Client: The target is an SH3-like domain-containing protein from Rhodospirillaceae: MPRHRSLAGTSFSLIAALLLLAPQTQAQEQVQAQENGAEAASEAPRESGVSTGLPLPRFASLRSDKVNLRRGPGVRYPVDWVYLKRDLPVEVIGEFDTWRKIRDPEGTEGWVHQSMLSGRRTLIVTGGEPVDLTAEADPDSPPRAHVEPGVLGHLLTCQANARTCRAEINDLTGFLPRDRLWGIHRGEQVD

The starting nanobody is: EVQLVESGGGLVQPGGSLRLSCAASGFTIRFYIMSWVRQAPGKGLEWIGRILDGGGTSYNPSLKSLVTISRDNSKNTLYLQMNSLRAEDTATYYCAKERLFLVPPNNIIAADYWGQGTTVTVSS

Predicted starting complex, target first:
């Protein structure tokens, strides 16, 4: 029986890319103005959640140490999984009424009730080797701790172009390499 | 790559005790929920219990007086201690890695990775 399950989650309802041309396409004239800026950026605008108006995707964290992950947005949908870890970072990738579609660090997706989520930012250390929690933002500064992959922490602040983020691991504050974290998007500012 | 290798199975008399081991590689077990399951000949899979990343354990109520799950994080090894063994405990025993902090609801078995198992025979 030694097997693993593939988690496949690719869903670009990227027909939404045409909708992304519409963040300011309330009229035909705005299409021209958007294309002047969009050509330079070559990026799609961020989606906004239909229930909250907040960005999608966005990071949040689990508020409870027992969170049902359902097949759909409602209590009538079966529970496929249960999370057993408070503060686990998750990515909110969809919204419907009071329900949020989330994705976890291993790519598992499902629906949770909004009351199970917190806006408090958390992270997990990724990769195959320990990283240093350094005293200063410079990654060559003295280490305050060595942090194993899989350790959960709090994300405190991170400048958009910084290579390290300020974090807290077990009440110890310091800086972790940004590219070794799951819980923050590339280029994201966290204050 | 994730590997789980069970050992310590064999022939044991009724009333005896046995400790099974599960050596893990390719991940650090202390950050994952780990489970033991078994399959008696001709029967389906039966969940035995799990150990959480913090060390807390939970067990199948029908087995909880007979089994203890533990781990040694320095050896990346999971253990199953079984006591007062009976003929109906004859089975192949598997350890399993659950997804990161994620379990199926109730005692449904849906682990991510499994070992090849170790066979325990309790002769009456």
């Amino acid at each position: 029986m030694p097997r693993h399950r593939s988690l496949a989650g690719t869903s670009f309802s990227l027909i939404a890319a045409l909708l992304l041309l519409a963040p300011q396409t309330q009229a035909q004239e705005q299409v021209q103005a958007q294309e002047n800026g969009a050509e330079a950026a070559s990026e799609a605008p961020r989606e906004s959640g239909v229930s909250t108006g907040l960005p999608l995707p966005r990071f949040a964290s689990l508020r409870s140490d027992k969170v049902n992950l359902r097949r759909g947005p409602g209590v009538r949908y079966p529970v496929d999984w249960v999370y057993l870890k408070r503060d686990l970072p998750v990515e909110v990738i969809g919204e419907f009424d009071t329900w949020r579609k989330i994705r976890d660090p291993e790519g598992t997706e499902g629906w949770v009730h909004q009351s199970m989520l917190s806006g408090r930012r958390t992270l997990i250390v990724t990769g195959g080797e320990p990283v240093d929690l350094t005293a200063e933002a410079d990654p060559d500064s003295p280490p305050r701790a060595h942090v194993e992959p899989g350790v959960l922490g709090h994300l405190l602040t991170c400048q958009a172009n910084a290579r390290t983020c300020r974090a807290e691991i077990n009440d110890l504050t310091g800086f972790l390499p940004r590219d070794r974290l799951w819980g923050i998007h590339r280029g994201e500012q966290v204050d | 790559e994730v590997q789980l290798v069970e050992s310590g199975g064999g022939l044991v008399q009724p009333g005896g005790s046995l400790r099974l081991s599960c050596a893990a590689s390719g991940f650090t077990i202390r950050f994952y929920i780990m489970s033991w399951v078994r399959q008696a000949p001709g029967k389906g899979l039966e969940w035995i219990g799990r150990i959480l990343d913090g060390g807390g354990t939970s067990y199948n109520p029908s087995l909880k007086s007979l089994v203890t799950i533990s781990r040694d994080n320095s050896k990346n090894t999971l253990y199953l201690q079984m006591n007062s063994l009976r003929a109906e405990d004859t089975a192949t025993y598997y350890c399993a890695k659950e997804r990161l902090f994620l379990v199926p609801p109730n005692n449904i078995i849906a682990a991510d990775y499994w070992g090849q198992g170790t066979t325990v025979t309790v002769s009456s």

Consultant: All structures and binding effects here are computed estimates, untested by experiment.

Client: Numbering sequentially along each chain, binder R99 in CDR3 rests against target W81 and hydrogen-bonds to target T108. With R99M, is the binder predicted to become less sticky?

Consultant: Yes, less sticky in the prediction. The variant has no reliable pose, so its contacts are unknown. Methionine is long and flexible too, which suggests that arginine's charged, polar tip matters.

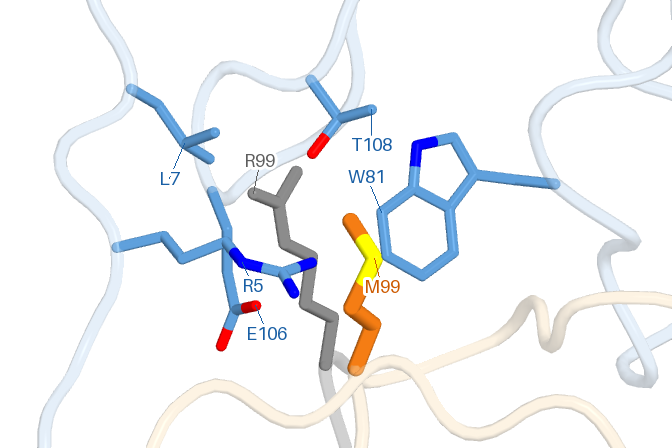
R99M laid onto the reference pose near target W81, E106 and T108, with the old side chain gray, the new one orange and target residues blue. These views use one predicted model apiece and draw its polar contacts as dashes; a bond that most other predictions lack is treated as absent in the text.

Client: Binder P105 in CDR3 lies against target V79 and D80. Give me a call on P105E: keep, cut, or indifferent?

Consultant: Cut; predicted binding worsens, and no dependable pose emerges. Glutamate may loosen a turn that proline holds, while bringing negative charge toward target D80.

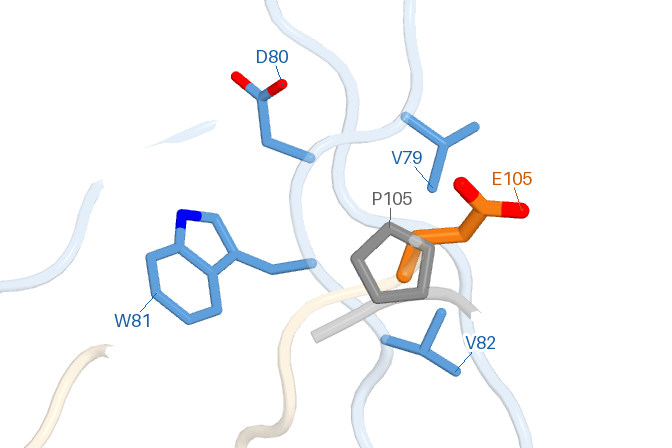
P105E beside target V79, D80, W81 and V82.

Client: Binder D112 in CDR3 sits near target E106, another negative charge. Is D112W expected to weaken the interaction?

Consultant: Yes, it weakens the modeled interaction. The placement is uncertain, but tryptophan's bulk may cost more than removing the repulsion gains.

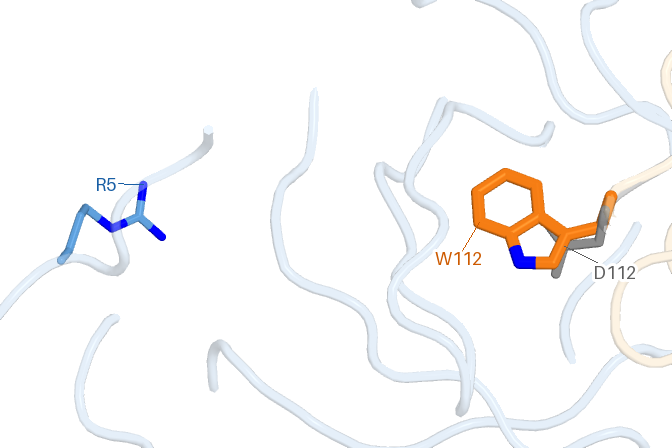
D112W with target R5.

Client: R99Y/L102V changes both the arginine touching target W81 and T108 and a CDR3 leucine nestled against target W81, Y83 and T108. Does predicted stickiness drop?

Consultant: Yes, this variant is predicted to be far less sticky, with no trustworthy pose. Tyrosine removes a charge and valine shortens a hydrophobic side chain, but the loss can't be assigned to either substitution alone.

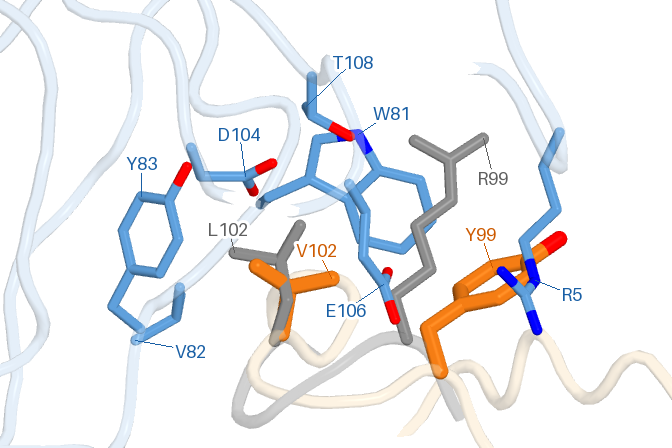
R99Y/L102V among target W81, Y83, E106 and T108.

Client: Binder Y113 in CDR3 leans on target H4. Keep, cut, or indifferent on Y113F?

Consultant: Cut; computed binding worsens. Only the hydroxyl is removed, so it may help the loop's shape or solvation, though the pose is too uncertain to tell.

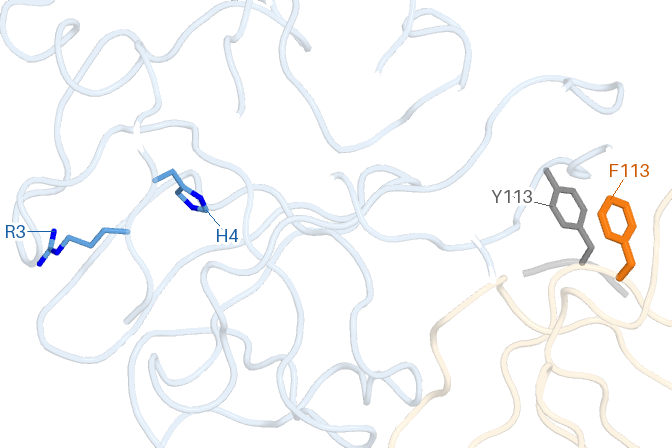
Y113F near target R3 and H4.

Client: Does L102M, at the leucine touching target W81, Y83 and T108, weaken the modeled interaction?

Consultant: No, the predicted interaction is essentially unaffected, and the reference keeps leucine. Methionine reaches the same residues. As the pose shifts, binder L52 meets target L84 and binder F101 meets target I124, while binder L100 leaves target P105. A flexible hydrophobic chain of similar size seems acceptable here.

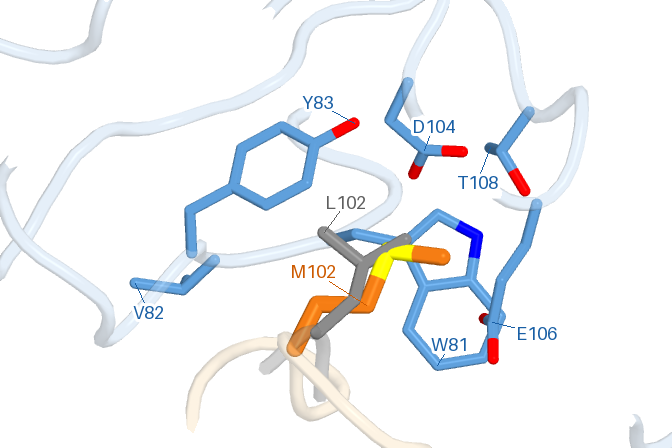
L102M with target W81, Y83 and T108.

Client: With R99W replacing the arginine against target W81 and T108, is the binder expected to be less sticky?

Consultant: Yes, predicted stickiness falls, and no clear placement emerges. A large aromatic ring apparently can't stand in for a flexible, positively charged side chain.

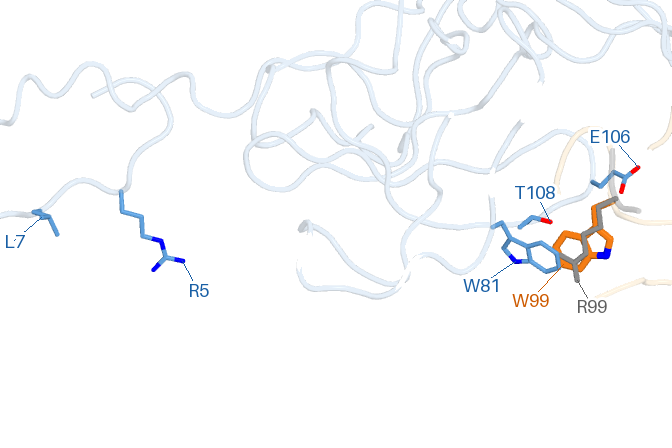
R99W near target W81, E106 and T108.

Client: Binder F101 in CDR3 forms a backbone-to-backbone hydrogen bond with target L84 and lies against target K85 and L88. What's your call on F101L?

Consultant: Cut; predicted binding worsens greatly. Without a reliable pose I can only infer that leucine, though hydrophobic, lacks the broad, flat surface that suits this patch.

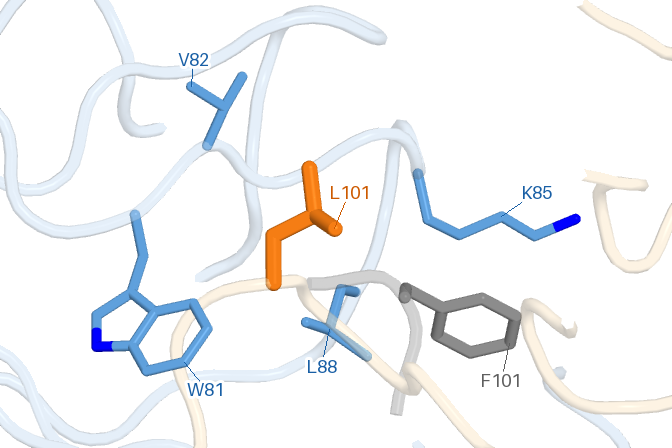
F101L laid onto the reference pose, with target W81, V82, K85 and L88.

Client: Does F101S, replacing that same ring beside target K85 and L88, weaken the predicted interaction?

Consultant: Yes, it weakens the modeled interaction severely and leaves the pose unresolved. Serine, like leucine, could in principle keep the backbone bond, so both results point to the ring.

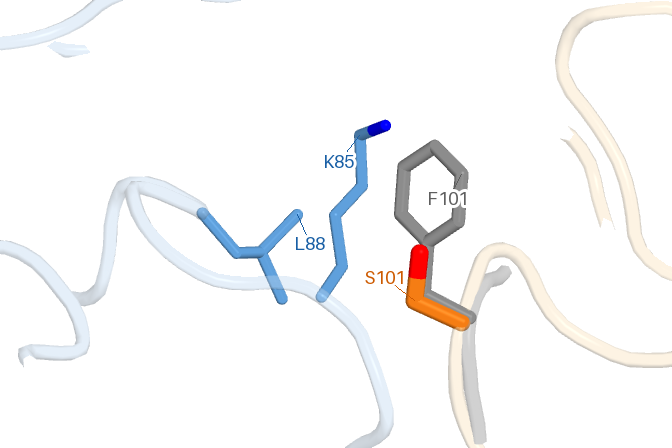
F101S beside target K85 and L88.

Client: Binder K97 in CDR3 has no consistent contact with the target. Does K97H make the modeled binder less sticky?

Consultant: Yes, it is predicted to be less sticky. There is no dependable pose, and contacts don't explain the loss. Lysine may support the base of the loop.

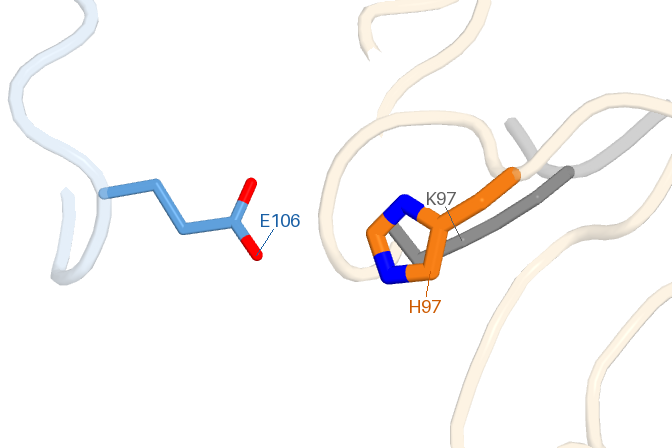
K97H with target E106.

Client: Binder I29 in CDR1 also lacks a consistent target contact. Keep, cut, or indifferent on I29F?

Consultant: Keep; predicted binding improves, and this variant becomes the reference. F29 makes no lasting contact either, but the pose shifts: binder Y32 gains a hydrogen bond to target E106, while binder F31 leaves target E148. The larger side chain may reposition CDR1 from within.

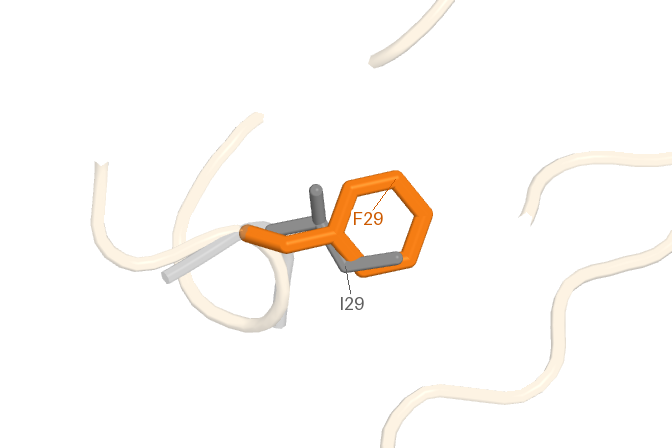
I29F, with no target residue close enough to draw.

Client: Binder A110 in CDR3 sits against target W81. Is A110G expected to weaken the interaction?

Consultant: No, the predicted interaction tightens, so A110G joins I29F in the reference. Glycine only grazes target W81, so added contact isn't the explanation. Losing the methyl group, or gaining backbone freedom, may let the loop settle more comfortably.

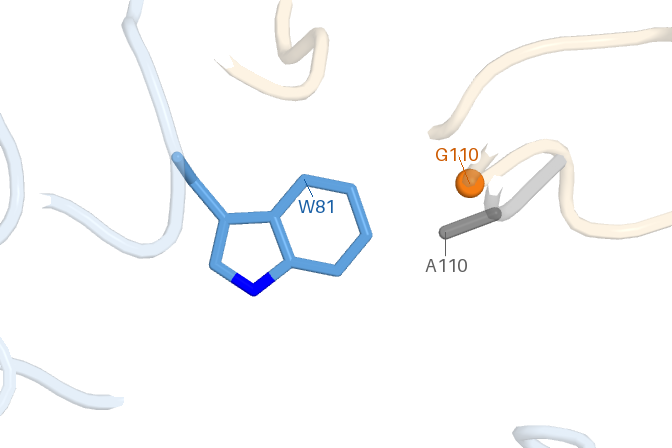
A110G beside target W81, with the old binder laid onto the new pose.

Client: In this reference, binder Y113 no longer touches the target consistently. Does Y113R lower predicted stickiness?

Consultant: No, it is predicted to be about equally sticky, and tyrosine stays. Arginine finds no regular partner either. Binder D112 is no longer close to target E106, but that separation brings no evident net benefit.

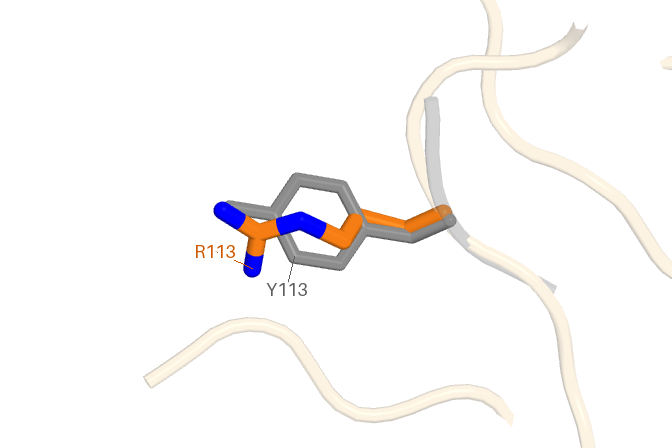
Y113R, with the old binder laid onto the new pose and no target residue close enough to draw.

Client: Binder L102 now contacts target W81, V82, Y83 and T108. Give me a call on L102F.

Consultant: Cut; computed binding worsens sharply. Phenylalanine keeps those contacts except V82, and the pose shifts. Binder F101 gains target I124, but binder F31 loses target G150, binder L100 loses target P105, and binder Y32 loses its hydrogen bond to target E106. The rigid ring probably fits poorly where leucine and methionine are accommodated.

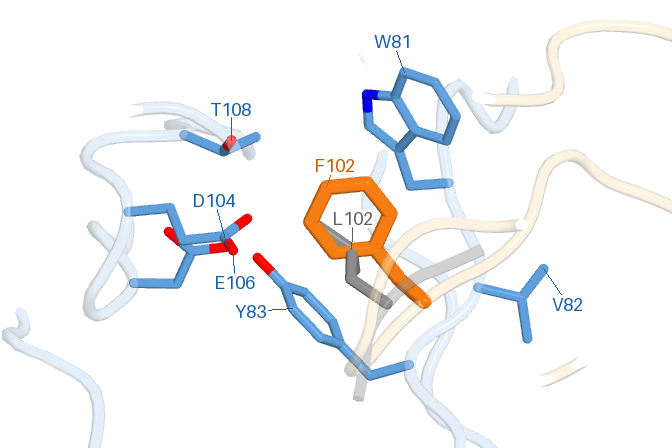
L102F among target W81, V82, Y83 and T108.

Client: Binder T28 in CDR1 brushes target E148 and P149, while G54 in CDR2 has no regular target contact. Does T28S/G54D weaken the modeled interaction?

Consultant: No, the predicted interaction tightens, and both substitutions enter the reference. S28 just skims target P149, and D54 has no steady partner. These contacts don't explain the gain, and neither substitution can be credited separately.

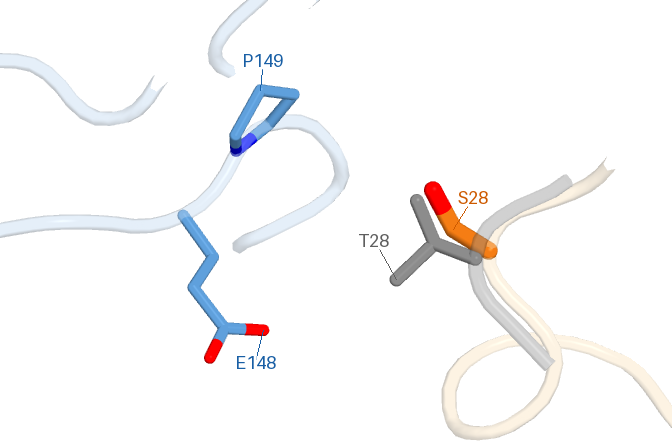
T28S near target E148 and P149.

Client: Binder R99 still rests on target W81, now without the hydrogen bond to T108. Is the R99T variant expected to be less sticky?

Consultant: Yes, far less sticky by prediction. Threonine makes no lasting target contact, and the pose shifts. Binder F101 picks up target Y83, D104 and P105, while binder Y32, I33 and L100 lose their respective contacts with target E106, L84 and P105. Threonine has neither arginine's reach nor its charge, and both may help seat the loop.

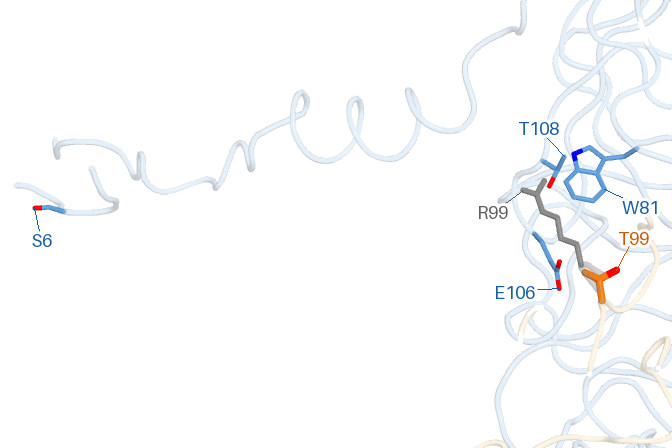
R99T with target S6, W81, E106 and T108.

Client: And R99L, at that same arginine against target W81: keep, cut, or indifferent?

Consultant: Cut; predicted binding is much worse. The pose shifts, yet leucine still touches target W81, so that contact alone seems insufficient. Every replacement here removes a positive charge, which may complement the acidic surface around target E106.

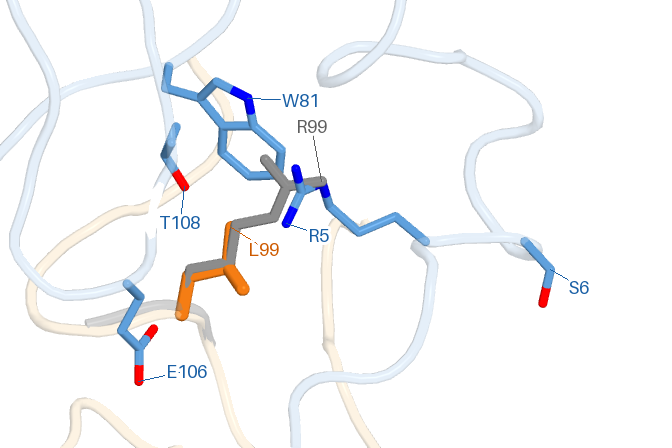
R99L with target R5, W81, E106 and T108.

Client: Which design comes out best overall?

Consultant: The variant carrying T28S/I29F/G54D/A110G, whose modeled interface is well defined and whose predicted binding is far better than the start's: EVQLVESGGGLVQPGGSLRLSCAASGFSFRFYIMSWVRQAPGKGLEWIGRILDDGGTSYNPSLKSLVTISRDNSKNTLYLQMNSLRAEDTATYYCAKERLFLVPPNNIIGADYWGQGTTVTVSS

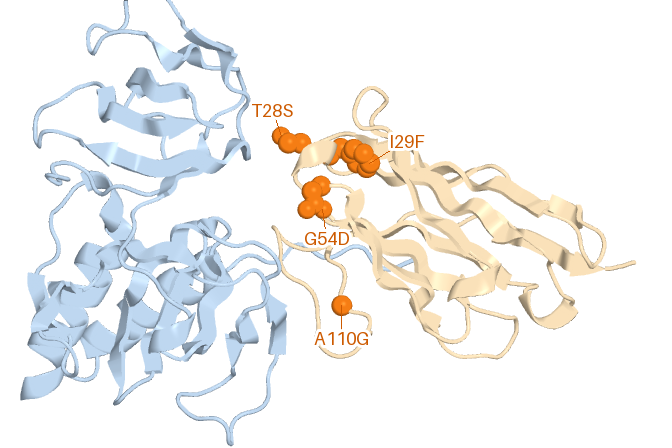
The whole final complex, with the target pale blue, the binder pale orange and the side chains that differ from the start as orange spheres.

Client: What does this target want from a binder?

Consultant: The predictions favor a largely hydrophobic CDR3 running along the target's strand around W81, with binder F101 and V103 bonded backbone to backbone with target L84 and V82. On the binder, they favor arginine at 99, phenylalanine at 101, leucine or methionine at 102, and proline at 105. Binder L100 and P104 add contacts with target E106 and W81, respectively.

Around that core, binder R30 and D53 form salt bridges with target E148 and K85, Y32 hydrogen-bonds to target E106, F31 covers target G150 and V151, and I33 meets target L84, though no variant probes those positions. The predicted gains come from residues with little direct contact: phenylalanine at 29, glycine at 110, and serine at 28 together with aspartate at 54.

The predictions argue against uncharged replacements for binder R99, smaller side chains at 101, a phenyl ring at 102 and glutamate at 105, as well as K97H, D112W and Y113F.